# Side-chain replacements in an antibody Fv against Immunity protein 51

Target, Immunity protein 51: MEAYNFETTIKPFFWVASEKTFSVCLNAGTYKPDIFDWRKDEGFEGNGYDWVSLAKVFVNEKRPDIAEEIKFDPEADMFCAYSSNPEKLKEFVLDFKKTCEDELAIQDLFSRAELD

Starting Fv, with VH and VL each numbered sequentially: VH: QVQLVQSGAEVKKPGSSVKVSCKASGYDFTMGSIHWVRQAPGQGLEWMGIIFPGIDITYYNQRFKGRVTITADESTSTAYMELSSLRSEDTAVYYCARKDEEIQALLYWGQGTLVTVSS VL: DIVMTQTPLSLSVTPGQPASISCRSSQSLGKKKSNIRLHWYLQKPGQSPQLLIYKLSNRASGVPDRFSGSGSGTDFTLKISRVEAEDVGVYYCMQSLQFPRTFGQGTKLEIK

Computed backbone of the complex, before any changes:
């Protein structure tokens, strides 16, 4: 029951669990692609690599307490964050999504994102 | 030291299937991704698809969709590529390769598996 | 799909002389060097491909400094400052910006 509520709450991010590793992923371009538009001339295109750039600023500034637990493995149009700690990964994606839904907050964070 | 060791060469009839294995060692198989790339005789390299073994997610090159299936077995640290409905133009060397997460490029390659499709 | 086009397709070089291989993409791979997902591979006769240059200009471990990569937008170049006999093989550029990953057709380098 809690799993259904969590997975619905984080959409369009999706949760993937294996025996030892947990991941949360996003198909880039399907969710708030406009976040990246104003820095397009710098090389941001809203792909999976750019979502990682944004997520790194978020975790380092807003959740430094979990930064070492959250790792990223993007591939072109796929954003992916993973951890062996499912509870901290759940905290990450819930907070990150809420911040993405706050247009002013996410634009402020994105202003400090670095390519790569 | 990261190693990818592939299964041996195969000779197949048109219309059949082939399943090539890629056994990984020297790193945590549940981390990162395995790519599949093929090379027809005298031709260039062609990317077929990718699997993330730890989360069992795959992406395929659209030209192979419906014929290629990529899987992984964590217990044996082995990835598989299966190509069905084989045709003579599927004759190629099939490679598996692993991306290095730090440099974000395909650094480690298997030795290749020759698949020959002939009547 | 991003089409990668290499020129020349074949190159014959006297040992000790420079060589240059061009790669052009059908769409921009980016303007900033840190964001360019363009890689170069060498496939020596009878071997698997080996990574030479990753993300435009970074040499892979063990690759001699006579190899260098450059470019931006749609135009990219691999240079070998002094060709040696061990450099014989087929060179491929590859983009990892989008799925599917795509390679150039290859450039065969031979020694005169």
């Amino acid at each position: 029951m809690e799993a259904y509520n969590f997975e619905t709450t984080i959409k369009p991010f999706f949760w993937v669990a294996s025996e030892k590793t947990f991941s949360v992923c996003l198909n880039a371009g399907t969710y708030k692609p406009d976040i990246f538009d104003w820095r397009k001339d710098e090389g941001f295109e809203g792909n999976g690599y750019d979502w990682v750039s944004l997520a790194k600023v978020f975790v380092n500034e807003k959740r430094p307490d979990i930064a070492e637990e959250i790792k990223f493995d993007p591939e072109a149009d796929m954003f992916c964050a993973y951890s062996s700690n499912p509870e901290k990964l759940k905290e990450f994606v819930l907070d990150f999504k809420k911040t993405c839904e706050d247009e002013l907050a996410i634009q402020d964070l994105f202003s400090r994102a670095e390519l790569d | 030291q990261v190693q990818l060791v592939q299964s041996g060469a195969e000779v197949k009839k048109p219309g059949s299937s082939v399943k090539v294995s890629c056994k990984a060692s020297g790193y945590d198989f549940t981390m990162g991704s395995i790519h599949w790339v093929r090379q027809a005789p005298g031709q260039g390299l062609e990317w077929m698809g990718i699997i993330f073994p730890g989360i069992d997610i795959t992406y395929y090159n659209q030209r192979f969709k419906g014929r290629v299936t990529i899987t992984a077995d964590e217990s044996t640290s082995t990835a598989y590529m299966e190509l069905s409905s084989l045709r003579s133009e599927d004759t190629a060397v099939y490679y598996c390769a692993r991306k290095d997460e730090e440099i974000q490029a395909l650094l480690y390659w298997g030795q290749g598996t020759l698949v020959t499709v002939s009547s | 799909d991003i089409v990668m086009t290499q020129t020349p397709l074949s190159l014959s070089v006297t040992p000790g002389q420079p060589a240059s291989i061009s790669c052009r993409s059908s769409q921009s791979l980016g303007k900033k060097k840190s964001n360019i997902r363009l890689h170069w591979y060498l496939q020596k006769p009878g071997q698997s491909p080996q990574l030479l240059i990753y993300k435009l200009s970074n040499r892979a471990s063990g690759v001699p400094d006579r190899f260098s990569g450059s470019g931006s937008g749609t135009d990219f170049t691999l240079k070998i400052s002094r060709v040696e006999a061990e450099d014989v093989g087929v060179y491929y550029c590859m983009q990892s910006l989008q799925f599917p990953r795509t390679f150039g057709q290859g450039t065969k380098l031979e020694i005169k």

All structures and binding effects described here were computed, and none has been tested by experiment.

## VH M31V

The M31V variant's predicted affinity stayed about level with that of the starting design, which remained the parent sequence. In CDR-H1, Met31 had rested against target Tyr82, whereas the shorter valine met target Thr21. One modest packing contact apparently substituted for another.

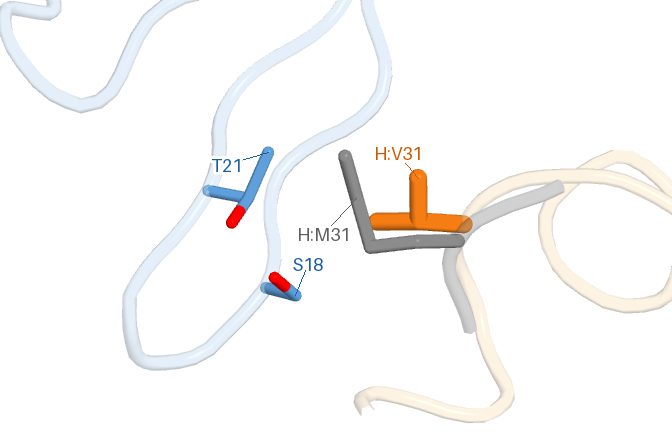
VH M31V is shown near target Ser18 and Thr21, with the old binder overlaid on the new pose, the old side chain gray, the new one orange and target residues blue. Each close-up shows one of several predicted models, with close polar atoms joined by dashes; the text counts only contacts that most of the models share.

## VH G54D + VL R101Q

Following these replacements, the modeled complex was less stable, and neither was kept. VH Gly54 in CDR-H2 had made no consistent contact, while VL Arg101 in CDR-L3 had formed a salt bridge with target Glu75. The variant could not be placed reliably, but removing a positive charge and adding a negative one plausibly suited this acidic site poorly.

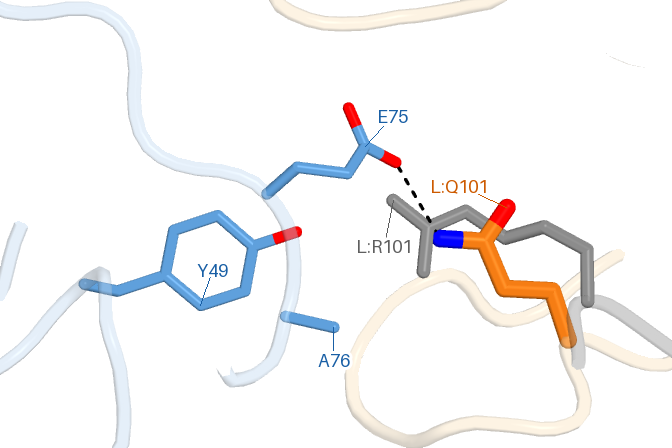
VL R101Q is shown with target Tyr49, Glu75 and Ala76.

## VH S33D + VL N35Y

This pair was predicted to weaken binding greatly and was discarded. VH Ser33 in CDR-H1 had hydrogen-bonded to target Glu75. VL Asn35 in CDR-L1 had bonded to the backbone of target Gly43 and touched Leu115. No dependable structure emerged, so repulsion between the new aspartate and Glu75 was only a possible cause, inseparable from the tyrosine's added bulk.

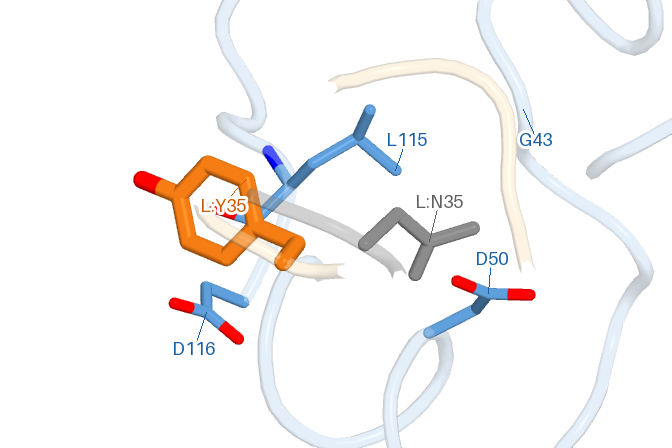
VL N35Y is overlaid on the earlier design's pose near target Gly43, Asp50, Leu115 and Asp116.

## VL L97W

Modeling of L97W indicated impaired binding, so leucine stayed. This CDR-L3 residue had only grazed target Glu45, Asn47, Tyr49 and Ala76. Light contact need not mean spare room, and tryptophan may have been too large, although the variant's position was too uncertain to show this.

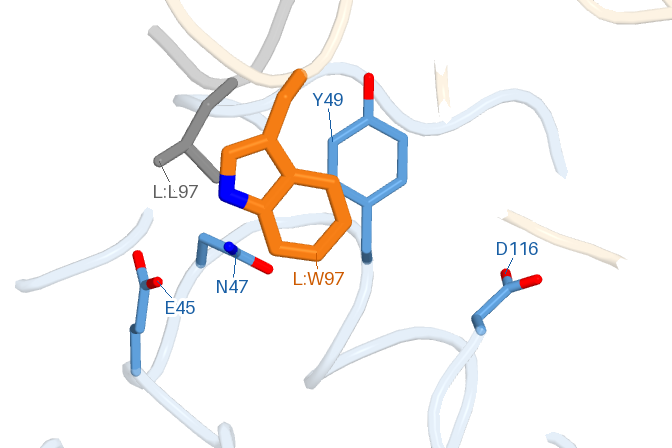
VL L97W is shown with target Glu45, Asn47, Tyr49 and Asp116.

## VH E101R + VL R101F

Together, these replacements were expected to improve binding greatly, and the variant became the parent sequence. VH Glu101 in CDR-H3 had held a negative charge close to target Asp73. Arginine formed a salt bridge with that aspartate and packed against both it and target Tyr82. In VL, Phe101 gave up the salt bridge to target Glu75 and lay against Ala76.

Elsewhere, VH Asp28 gained a hydrogen bond to target Ser18, and VH Met31 left Tyr82. Turning repulsion into attraction was a plausible source of the gain, though neither replacement was tested alone.

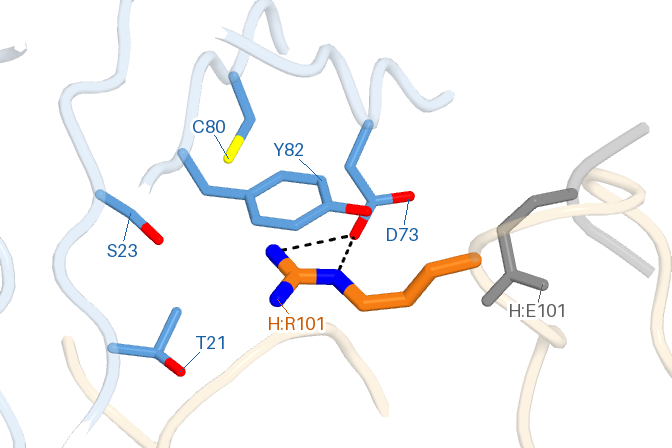
VH E101R is shown with target Thr21, Ser23, Asp73, Cys80 and Tyr82.

## VH R101W + VL F99Y

Given these replacements, the variant was expected to fall far short of the parent sequence in binding, and it was dropped. Tryptophan could not reproduce the salt bridge from VH Arg101 to target Asp73. In CDR-L3, tyrosine added a hydroxyl to a ring that had packed against target Ala76. The lost charge pair may have mattered, but no trustworthy binding geometry was obtained.

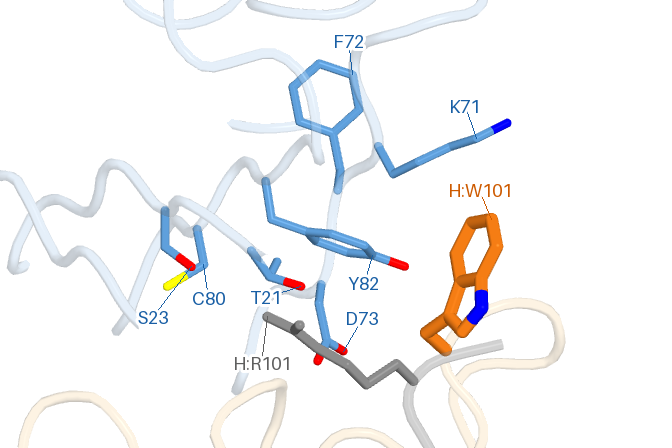
VH R101W is shown among target residues including Lys71, Phe72, Asp73 and Tyr82.

## VL Q98N + VL F101Y

This variant's predicted affinity rose above that of the parent sequence, and both CDR-L3 replacements were carried forward. Gln98 had only brushed target Glu45 and Ala76, whereas the shorter asparagine hydrogen-bonded to Glu45. Tyr101 kept the ring contact with Ala76 and added hydrogen bonds to target Tyr49, Glu75 and the Ala76 backbone. VH Tyr59 also came to rest on target Asp77. The pair likely helped by satisfying polar groups without sacrificing packing.

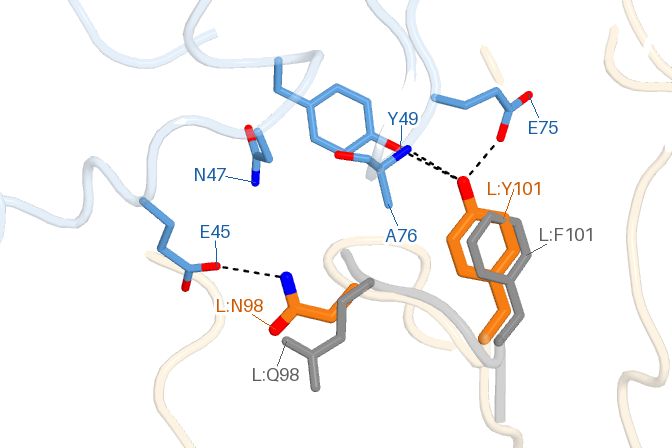
VL Q98N and VL F101Y are shown with target Glu45, Asn47, Tyr49, Glu75 and Ala76.

## VH Q104Y + VL N35Y

With these two tyrosines, the computed complex was less stable, and the parent sequence stood. In CDR-H3, VH position 104 exchanged a hydrogen bond to target Asp73 for packing on Pro74. VL Asn35 had touched target Leu115 and Asp116 and bonded to the Leu115 backbone. Tyrosine still touched Leu115 but bonded to target Asn47 and Asp50.

VH Thr30 gained contact with target Ser18, while VL Arg37 lost its salt bridge to Asp116. The new contacts apparently did not repay the losses at Asp73 and Asp116.

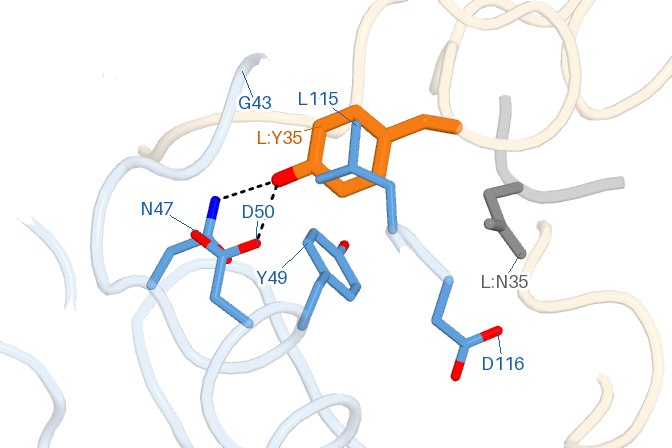
VL N35Y is shown among target residues including Asn47, Asp50, Leu115 and Asp116.

## VH D28L + VH Q104I

In the computational screen, this pair was predicted to weaken binding and was set aside. In CDR-H1, Leu28 lay against target Ser18 without the hydrogen bond that aspartate had made. Ile104 lost glutamine's bond to target Asp73 and only skimmed that region. Both positions seemed better served by side chains able to hydrogen-bond.

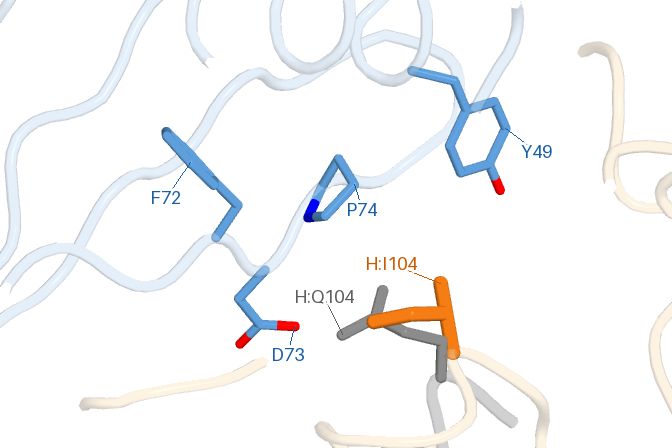
VH Q104I is shown with target Tyr49, Phe72, Asp73 and Pro74.

## VH R101N + VL N98H

The model indicated severely impaired binding for this variant, which was not kept. VH Asn101 scarcely reached target Asp73 and Tyr82, losing arginine's salt bridge and packing. VL His98 preserved the hydrogen bond to target Glu45.

Other contacts shifted too: the bond from VH Asp28 to target Ser18 disappeared, and VH Glu74 came near the like-charged target Glu19. The contacts suggested that arginine's reach and charge mattered, although a cost from histidine could not be excluded.

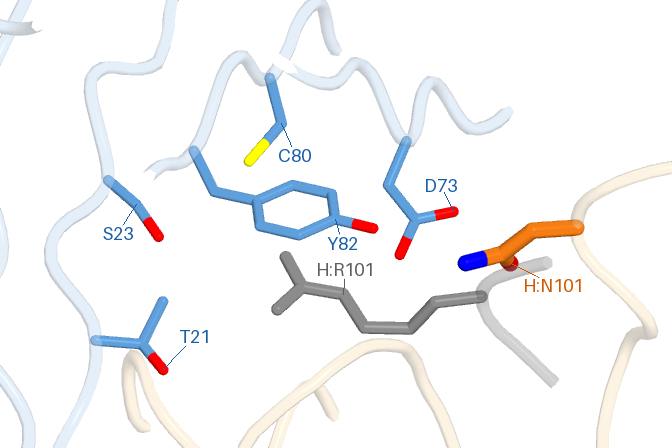
VH R101N is shown with target Thr21, Ser23, Asp73, Cys80 and Tyr82.

## VH T30K

T30K was expected to improve binding, and it joined the parent sequence. Thr30 in CDR-H1 had made only glancing contact with target Val16 and Ser18. Lysine packed against Val16 and hydrogen-bonded to the backbone of target Ala17, suggesting that a long side chain with a donor at its tip suited this strand.

VH Met31 also gained contact with target Phe22, and VL Lys33 with target Leu115. The improvement came despite the loss of a salt bridge from VL Lys32 to target Glu114 and of the bond from VL Asn35 to the Leu115 backbone.

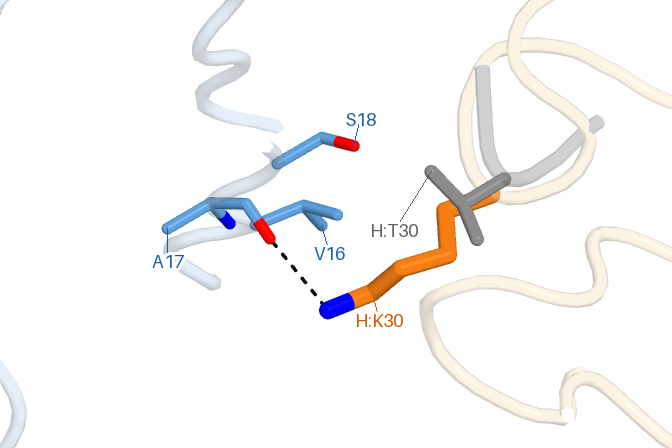
VH T30K is shown with target Val16, Ala17 and Ser18.

## VH D28Q + VH I57M

Given these replacements, the variant was expected to roughly equal the parent sequence in binding, and it was not adopted. Gln28 kept the hydrogen bond to target Ser18 and added bonds to the backbone of Glu19 and Lys20. In CDR-H2, Met57 held on to target Phe14 but lost isoleucine's contact with Met78. VH Gln104 also moved its bond from target Asp73 to the Phe72 backbone. Gains and losses may have canceled.

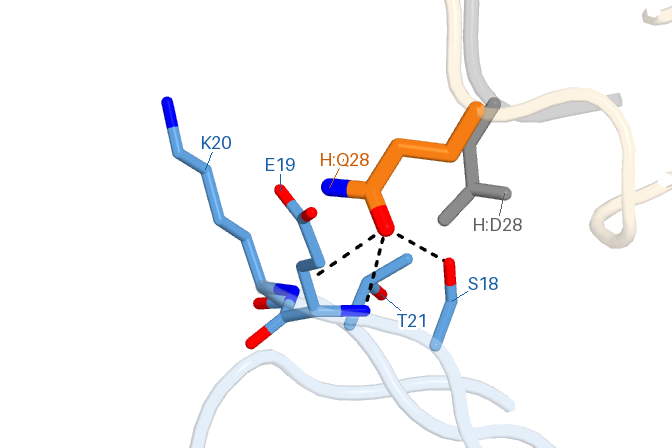
VH D28Q is shown with target Ser18, Glu19, Lys20 and Thr21.

## VH G54A + VL Y101R

This variant's predicted affinity sank below that of the parent sequence, which was retained. VH Ala54 packed against target Val16, which glycine had hardly reached. VL Arg101 restored the salt bridge to target Glu75 but gave up tyrosine's hydrogen bonds and its packing on Ala76, and VL Asn98 lost its bond to target Glu45.

Even with a new salt bridge from VH Glu102 to target Lys71, charge pairing seemed not to make up for the tyrosine's network. Alanine's own effect was unresolved.

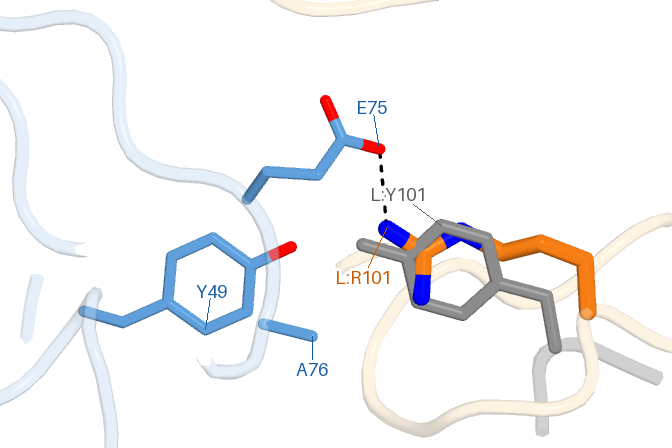
VL Y101R is shown with target Tyr49, Glu75 and Ala76.

## VH H35Y + VL N35K

Following these replacements, the modeled complex was about equally stable, so the parent sequence was unchanged. In CDR-H1, tyrosine kept histidine's hydrogen bond to target Glu75 and added packing. VL Lys35 turned asparagine's hydrogen bond with target Asp116 into a salt bridge and touched Leu115. VL Lys32 regained its bridge to target Glu114, while VL Lys33 left Leu115. The contacts did not explain why these additions brought no clear benefit.

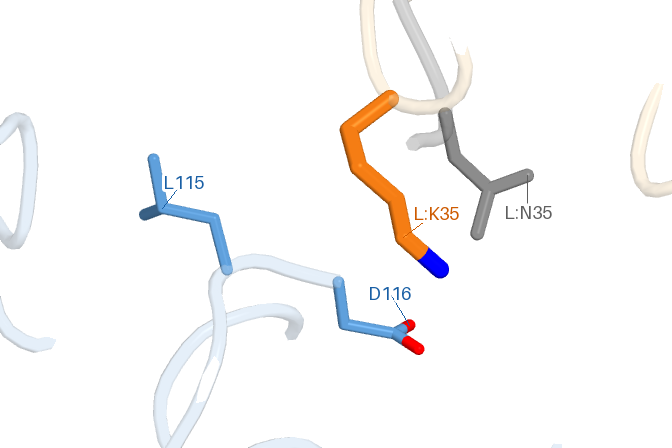
VL N35K is shown with target Leu115 and Asp116.

## VH Y59W + VL R37F

This pair was predicted to weaken binding sharply and was rejected. VH Tyr59 in CDR-H2 had hydrogen-bonded to target Asn27 and packed against Asp77 and Met78, but tryptophan retained only the Asp77 contact. In CDR-L1, Phe37 still lay against target Tyr49 but lacked arginine's salt bridge to Asp116. Aromatic packing probably could not stand in for the lost polar interactions.

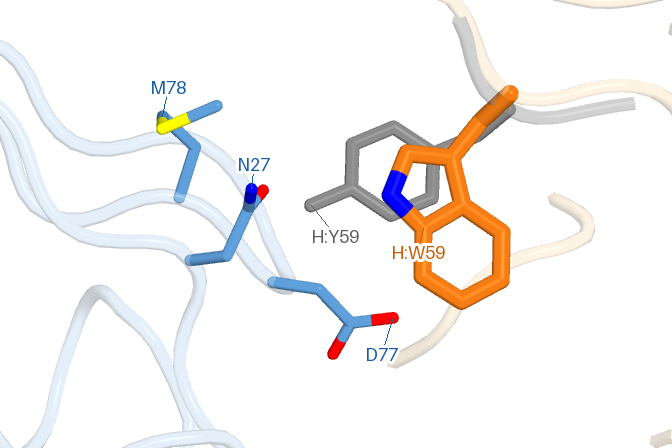
VH Y59W is shown with target Asn27, Asp77 and Met78.

## VH K30G + VH S33T

Modeling pointed to impaired binding for this pair, and neither replacement was kept. Gly30 lost lysine's hold on target Val16 and the Ala17 backbone, and VH Met31 slipped off Ala17. Thr33 packed against target Glu75 and hydrogen-bonded to it, where serine had by then made little contact. Given the earlier benefit of T30K alone, losing lysine was the likelier cause.

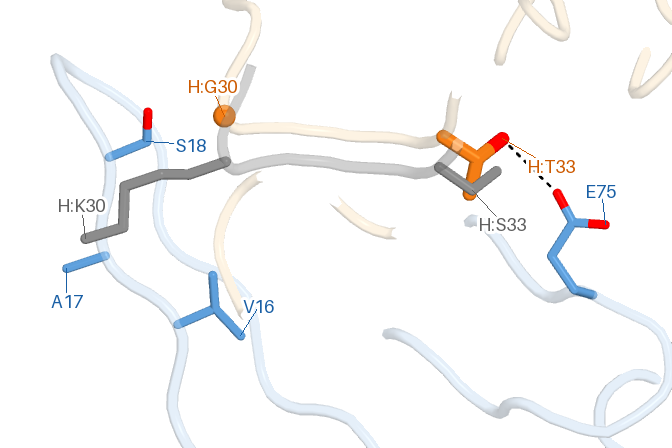
VH K30G and VH S33T are shown with target Val16, Ala17, Ser18 and Glu75.

## VH T30K + VH E101R + VL Q98N + VL R101Y

The best design overall carried these replacements. Its interface was modeled with confidence, and it was predicted to bind far better than the starting Fv.

Final sequence: VH: QVQLVQSGAEVKKPGSSVKVSCKASGYDFKMGSIHWVRQAPGQGLEWMGIIFPGIDITYYNQRFKGRVTITADESTSTAYMELSSLRSEDTAVYYCARKDREIQALLYWGQGTLVTVSS VL: DIVMTQTPLSLSVTPGQPASISCRSSQSLGKKKSNIRLHWYLQKPGQSPQLLIYKLSNRASGVPDRFSGSGSGTDFTLKISRVEAEDVGVYYCMQSLNFPYTFGQGTKLEIK

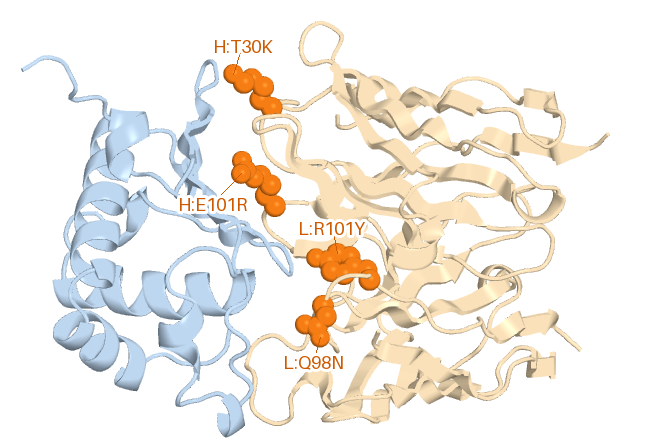
The whole final complex is shown with the target pale blue, the binder pale orange and the side chains that differ from the start as orange spheres.

## What the predictions favored for this target

The predictions favored positive charges and hydrogen-bonding groups around the target's acidic loop from Asp73 to Asp77. VH Lys99 bridged to Asp73 and Glu75, VH Arg101 and Gln104 engaged Asp73, and VH His35 bonded to Glu75. At VL 101, the best variants carried tyrosine, which combined packing with hydrogen bonds, alongside VL Asn98 facing target Glu45.

Around this center, VH Phe52, Ile55 and Ile57 covered the hydrophobic patch at target Phe14 and Met78, and VH Tyr59 bonded to target Asn27. The target segment from Val16 to Ser18 suited a long hydrogen-bond donor, lysine, at VH 30 and a polar residue at VH 28. Target Asp116 was held by VL Arg37, supported by asparagine or lysine at VL 35.

The predictions disfavored acidic residues beside target Asp73 or Glu75, bulky aromatics at VL 35 and VL 97, and trading salt bridges or hydrogen bonds for hydrophobic bulk at VH 59, VH 101, VH 104 and VL 37. Most of these preferences were inferred from paired replacements, so they were less certain than the predicted gain from VH T30K and loss from VL L97W, each of which was tested alone.